# Fitting a minibinder to an XRE family regulator

How can a small protein grip a surface where charged side chains lie among hydrophobic ones? It must cover the greasy patches without stranding the charges beside them. That is the problem posed by this site on an XRE family transcriptional regulator from Lachnospiraceae. All structures and effects described here are a model's predictions, plausible but untested by experiment.

Target: MVGKMPEFKDMLKYFRIKEGLSQSELAEKLGMSASRISMYEVGKREPDFESEEKIADFFNTDLNTLRGRDVETNSNKISDPDIRRIQRAREKMSEQEKSKMMKILEASFDDYFGDDFIDEDND

Starting binder: KKKKKSSSSSLTSEQKLQMFINANNYMNELILEYAAAAVGEDGDDEAEEELIAELQDISDKIMIRLLKLLQ

The two are predicted to dock like this:
Amino acid sequence: MVGKMPEFKDMLKYFRIKEGLSQSELAEKLGMSASRISMYEVGKREPDFESEEKIADFFNTDLNTLRGRDVETNSNKISDPDIRRIQRAREKMSEQEKSKMMKILEASFDDYFGDDFIDEDND
Amino acid sequence: KKKKKSSSSSLTSEQKLQMFINANNYMNELILEYAAAAVGEDGDDEAEEELIAELQDISDKIMIRLLKLLQ
């Protein structure tokens, strides 16, 4: 599947829609004008650093994710800091180390690791 | 107990996000082209920005429904 690379404008829209907010509602919560949010989302304006930090804090995400860097499609759901630490640690591991970590987790918490836990919710 | 997924029709979270981004970029291209054409060279920036925002409201409704359908 050939696709567009994620950018700030895409991630802003995605997070806003997922939260169920209009552009006006998001603008009010951020202390910005609705026109500014509108222009960010079509890519006619880019935020300065301070504005970017406010937006990242509001959505409880980091600047790299908000900018579309290092984004995997499921990473937009990861807001738990402990999960983020585990993910970053895994990036430094060999495949053998990753397998060892999973065996430890499965042995320790096997009630939570089934074949497929068909899912409660994806929210 | 309900099963929410089948292997033949399910989309991964990565695929869903990619589809959202692709659709949104296409919508943005159309919005910007239409707004510029509708206000013309004599239109002011505020009128263009207002039209963009109106078109974005329509796009939001489509994109919200797209996300719900992709679940």

The 71-residue binder touches the target with two helices. The first runs past target K4, D10, K13 and Y14 to V42 and K44. The second runs from target S35 and M39 to I17 and K18. Each mutant is made from, and compared with, the best design so far, called the reference.

## 1. F20I and A53I

Q: Do F20I and A53I affect how the binder binds the target?

A: They seem to: predicted binding weakens. In helix 1, F20 rests against target K13 and Y14, whereas the shorter isoleucine makes no steady contact. In helix 2, I53 reaches target S35 and S38, where alanine only grazed S38. The lost aromatic contact probably outweighs that gain, and the reference stands.

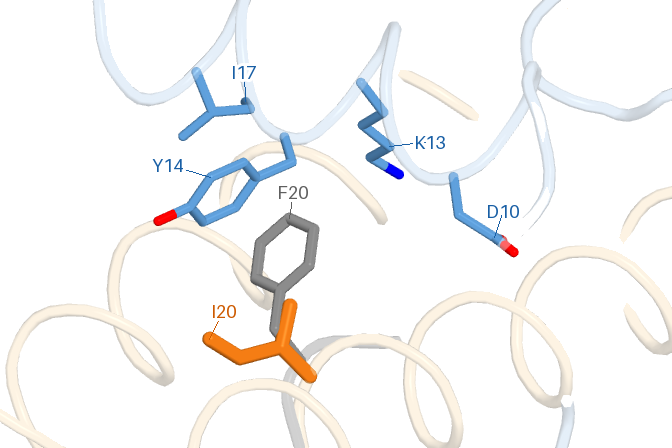
F20I near target D10, K13, Y14 and I17, with the old side chain gray, the new one orange and target residues blue. Dashes in these pictures mark polar contacts in a single prediction; only those that persist from model to model count as bonds in the text.

## 2. E14Y and A53M

Q: After E14Y and A53M, how well does this binder bind?

A: Probably better than before, according to the model. Binder E14, in helix 1, has no steady partner, but tyrosine lies against target V71 and E72. M53 stretches across target A34, S35 and S38. Both mutations cover more surface, so either could be responsible. This mutant becomes the reference.

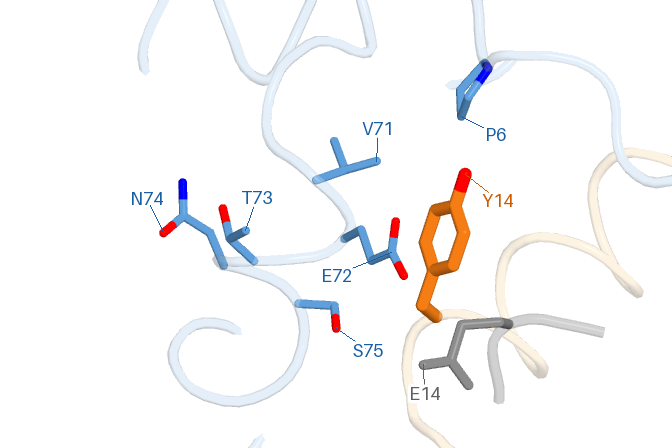
Binder E14Y near target P6, V71, E72 and S75.

## 3. Y14H and I21M

Q: I am working through a panel of designs: do Y14H and I21M make the binder stick better?

A: No, predicted binding is far worse. The smaller, more polar histidine keeps target E72 but loses V71. In helix 1, M21 retains isoleucine's contacts with target P6 and D10 and adds K4 and M5. Uncovering the valine may be the cost, though methionine's flexibility could also matter. Neither mutation is kept.

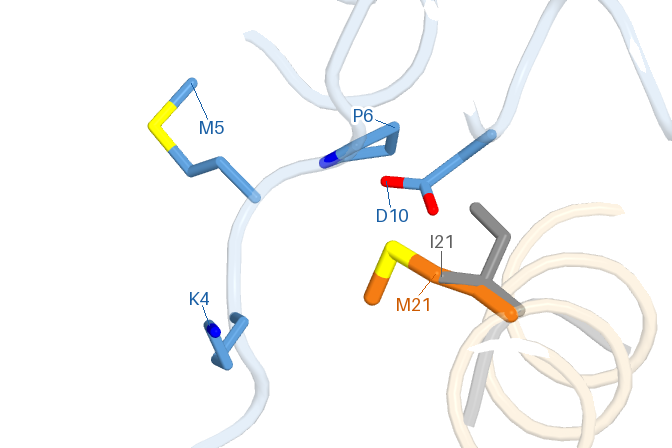
I21M beside target K4, M5, P6 and D10.

## 4. K3N, I52P and D60E

Q: Do K3N, I52P and D60E hurt or help binding?

A: They are predicted to hurt greatly. Binder position 3, in a loop, has no steady contact either way. Proline loses all of I52's contacts with target M39, V42 and K44, and may distort helix 2. D60 forms salt bridges with target K13 and R16, while E60 keeps only R16. The binder shifts, and the reference stays.

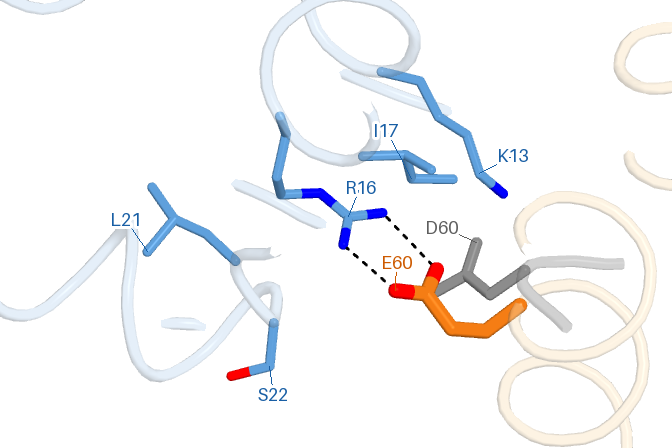
D60E near target K13, R16 and I17.

## 5. L32V, I52V and D60E

Q: Is binding affected by L32V, I52V and D60E?

A: It seems so: predicted binding weakens sharply. V32, in helix 1, still touches target V42 and K44, but V52 no longer reaches K44. E60 again loses target K13 and sits near the like-charged E41. Even without proline, looser packing or a misplaced carboxylate appears costly. The mutant is dropped.

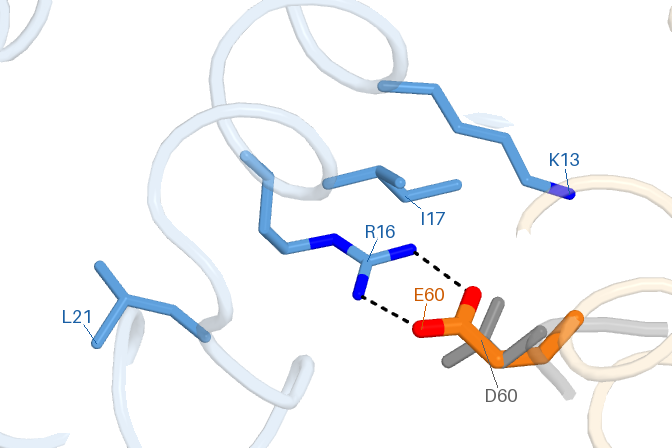
D60E with target K13, R16, I17 and L21.

## 6. E49I and M53W

Q: How well does the binder bind after E49I and M53W?

A: About as well as before, the model suggests. In helix 2, I49 keeps target M39 but cannot make glutamate's hydrogen bond to S35. W53 keeps target A34 and trades S35 and S38 for a hydrogen bond to Q23. Gains and losses may balance, and the reference is unchanged.

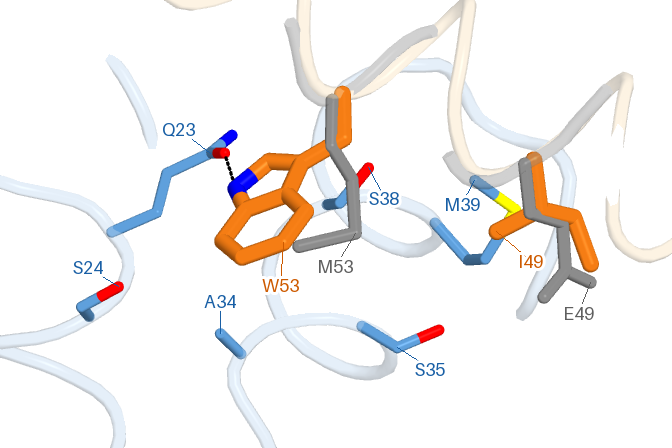
M53W and E49I near target Q23, A34, S35, S38 and M39.

## 7. Q18M, N25R and L67Y

Q: In your view, do Q18M, N25R and L67Y make the binder stick better?

A: Yes, predicted binding improves. In helix 1, Q18 only brushes target G3, whereas methionine settles against P6. R25 exchanges asparagine's hydrogen bond to target K9 for a salt bridge with D10 and hydrogen bonds to the K4 and M5 backbone, a pairing that suits its long, positive side chain. In helix 2, Y67 adds target Y14 to leucine's I17 and K18. The pose shifts, and the credit cannot be divided. This mutant is the new reference.

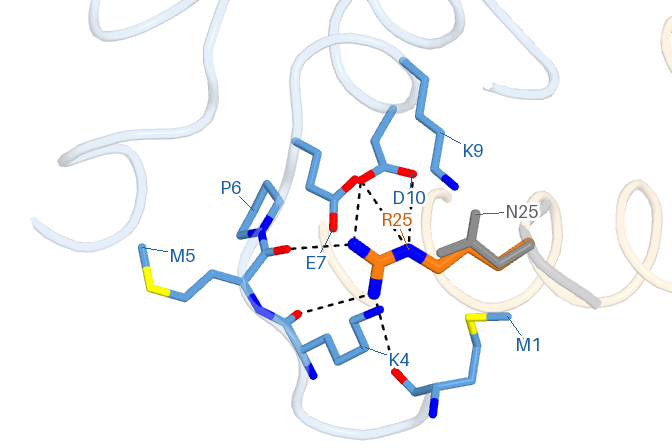
N25R near target K4, M5, K9 and D10.

## 8. F20D, R25Y and I52Y

Q: Do F20D, R25Y and I52Y help binding or hurt it?

A: They hurt, in the prediction. The small, charged D20 keeps target Y14 but loses K13 and I17. Y25 merely leans on target K4, without arginine's salt bridge or hydrogen bonds. Y52 keeps isoleucine's partners, so the first two mutations look the likelier causes. The binder moves, and the reference holds.

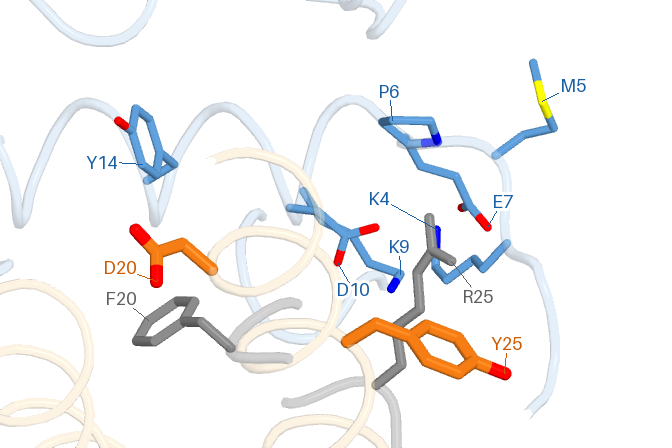
R25Y and F20D near target K4, M5, D10 and Y14.

## 9. Y14N and N24Y

Q: Tell me whether Y14N and N24Y affect binding.

A: They appear to: computed binding is much weaker. Like histidine, asparagine at binder position 14 keeps target E72 and loses V71. In helix 1, Y24 gives up asparagine's hydrogen bond to target K13 for one to the E41 backbone. Lost hydrophobic cover or added bulk could explain the result, which comes with a shifted pose. Both mutations are discarded.

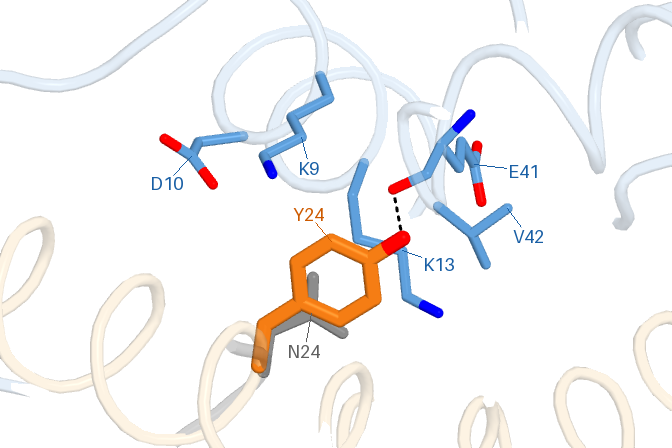
N24Y near target K13, E41 and V42.

## 10. S13P and E49D

Q: With S13P and E49D, how well does this binder bind?

A: Probably about as well as the reference, by prediction. P13, early in helix 1, loses serine's contact with target S75. D49 stays against target M39 and swaps the S35 hydrogen bond for a salt bridge with K44, perhaps an even trade. The reference remains.

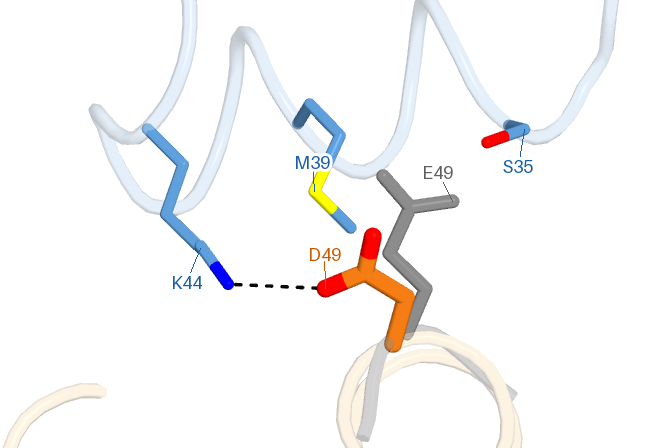
E49D with target S35, M39 and K44.

## 11. Q56L and Y67F

Q: Next in my panel are Q56L and Y67F: do they make the binder stick better?

A: No, predicted binding stays roughly where it was. In helix 2, L56 loses glutamine's hydrogen bonds to target Q23 and S38 but still fits against S38 and V42. F67 keeps all of tyrosine's partners. Shape may matter more than polar groups at both positions. Neither mutation is adopted.

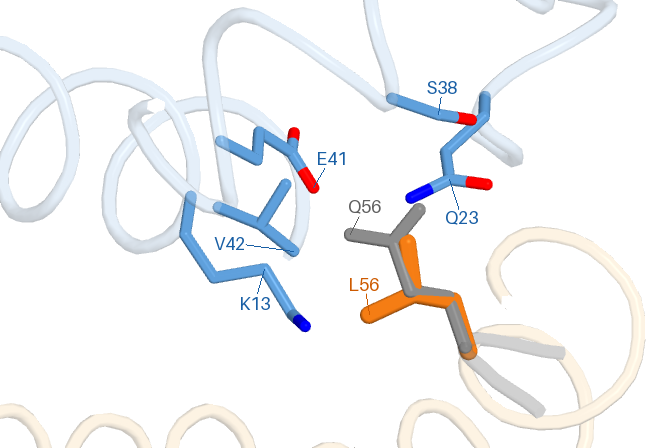
Q56L near target Q23, S38 and V42.

## 12. S13D and L17M

Q: Say whether S13D and L17M hurt or help binding.

A: Neither, in the model. Serine touches target S75, while D13 only skims S75 and N76. In helix 1, M17 meets target M11, Y14 and V71 just as leucine does, so this hydrophobic patch seems to accept either. The reference carries on.

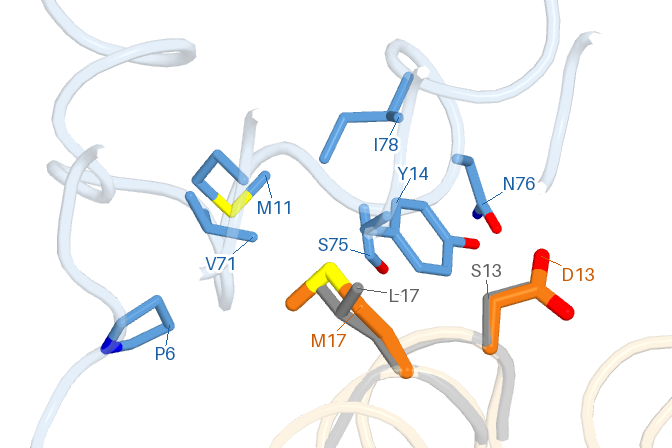
L17M and S13D near target M11, Y14, V71, S75 and N76.

## 13. Y14F, F20Y and N24M

Q: Do Y14F, F20Y and N24M change how the binder binds?

A: They seem to: modelled binding weakens. Binder F14 keeps target V71 and E72 and adds M5 and S75, so its contacts do not explain the decline. Y20 loses target K13 and I17, and M24 touches target K13 and Y14 but cannot keep the K13 hydrogen bond. Those losses are the likelier cause, and the mutant is set aside.

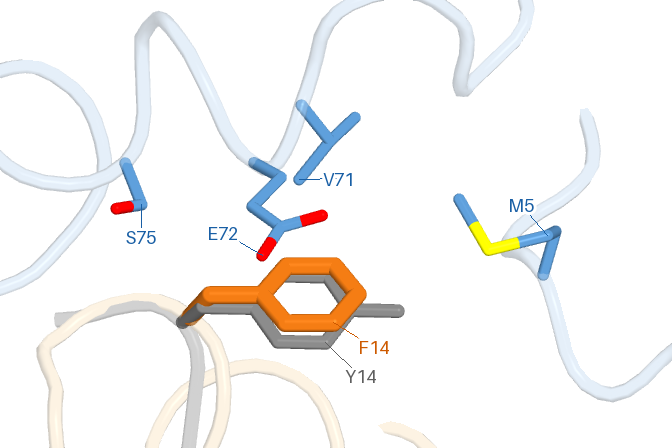
Binder Y14F near target M5, V71, E72 and S75, with the old binder laid onto the new pose.

## 14. Q56R and S59W

Q: After Q56R and S59W, how well does the binder bind?

A: Far less well, the model predicts. R56 loses glutamine's contacts and brings a positive charge close to target K13. In helix 2, S59 grazes that lysine, but tryptophan finds no steady partner. Repulsion or bulk may drive the accompanying shift, which separates binder N28 from target E41. The reference is retained.

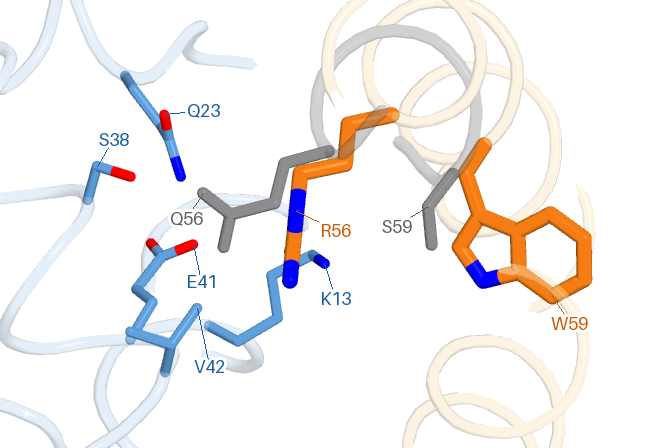
Q56R and S59W near target K13, Q23, S38 and V42.

## 15. K1S and E49D

Q: I would appreciate your view: do K1S and E49D make the binder stick better?

A: No, expected binding hardly moves. Binder position 1, in a loop, has no steady contact with either side chain, making this nearly a test of E49D alone. Aspartate again trades target S35 for K44, supporting the idea that either acid serves. The reference stays.

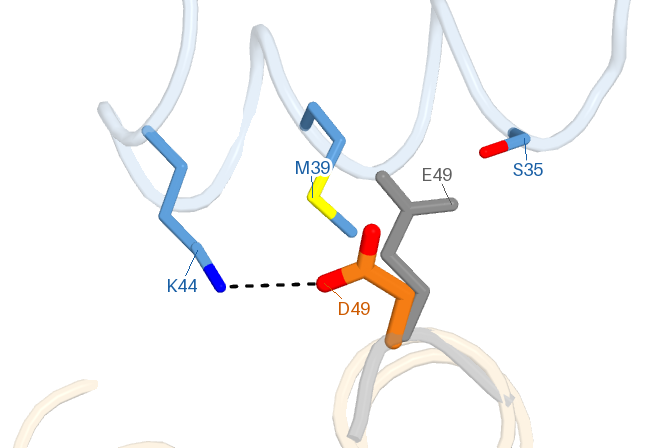
E49D beside target S35, M39 and K44.

## 16. S13E and Q56Y

Q: Would S13E and Q56Y hurt or help binding?

A: They are expected to hurt badly. E13 touches target S75 as serine does. Y56 keeps target V42 but loses Q23 and S38, and the binder shifts, pulling its N28 and L32 off their partners. Since leucine is tolerated at position 56 without hydrogen bonds, the ring's bulk is the likelier problem. The mutant is not kept.

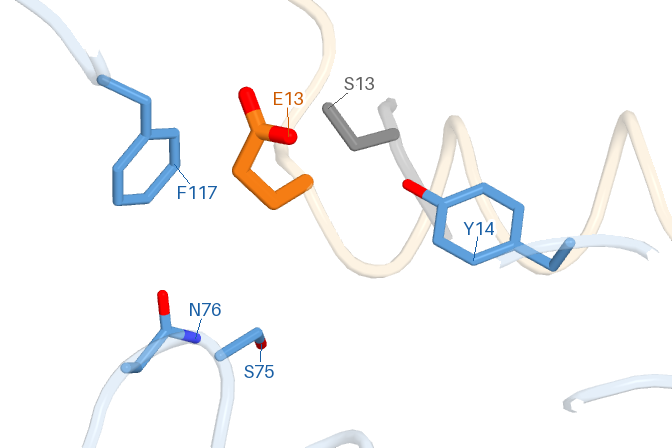
S13E near target Y14, S75, N76 and F117.

## What this target wants

The best design overall is mutant 7, which carries E14Y, Q18M, N25R, A53M and L67Y and is predicted to bind better than the start.

Final binder: KKKKKSSSSSLTSYQKLMMFINANRYMNELILEYAAAAVGEDGDDEAEEELIMELQDISDKIMIRLYKLLQ

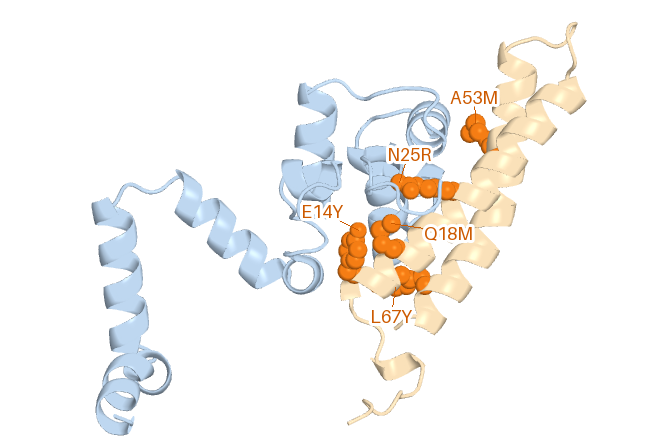
The final complex, with the target pale blue, the binder pale orange and side chains that differ from the start as orange spheres.

Because mutations came in groups, preferences at single positions are inferences. In binder helix 1, the predictions favor tyrosine at 14 over target V71, leucine or methionine at 17, and phenylalanine at 20 against target K13, Y14 and I17. They favor M18 and I21 around target P6, N24 bonded to target K13, and R25 paired with target D10.

Binder L32 and I52 cover target V42 and K44. Along helix 2, the predictions favor a large side chain such as methionine at 53, glutamine or leucine at 56, aspartate at 60 between target K13 and R16, and an aromatic ring at 67. Binder positions 13 and 49 appear forgiving.

The predictions argue against smaller polar residues at binder position 14, replacing F20 or R25, proline or valine at 52, glutamate at 60, and a bulky or positive side chain at 56.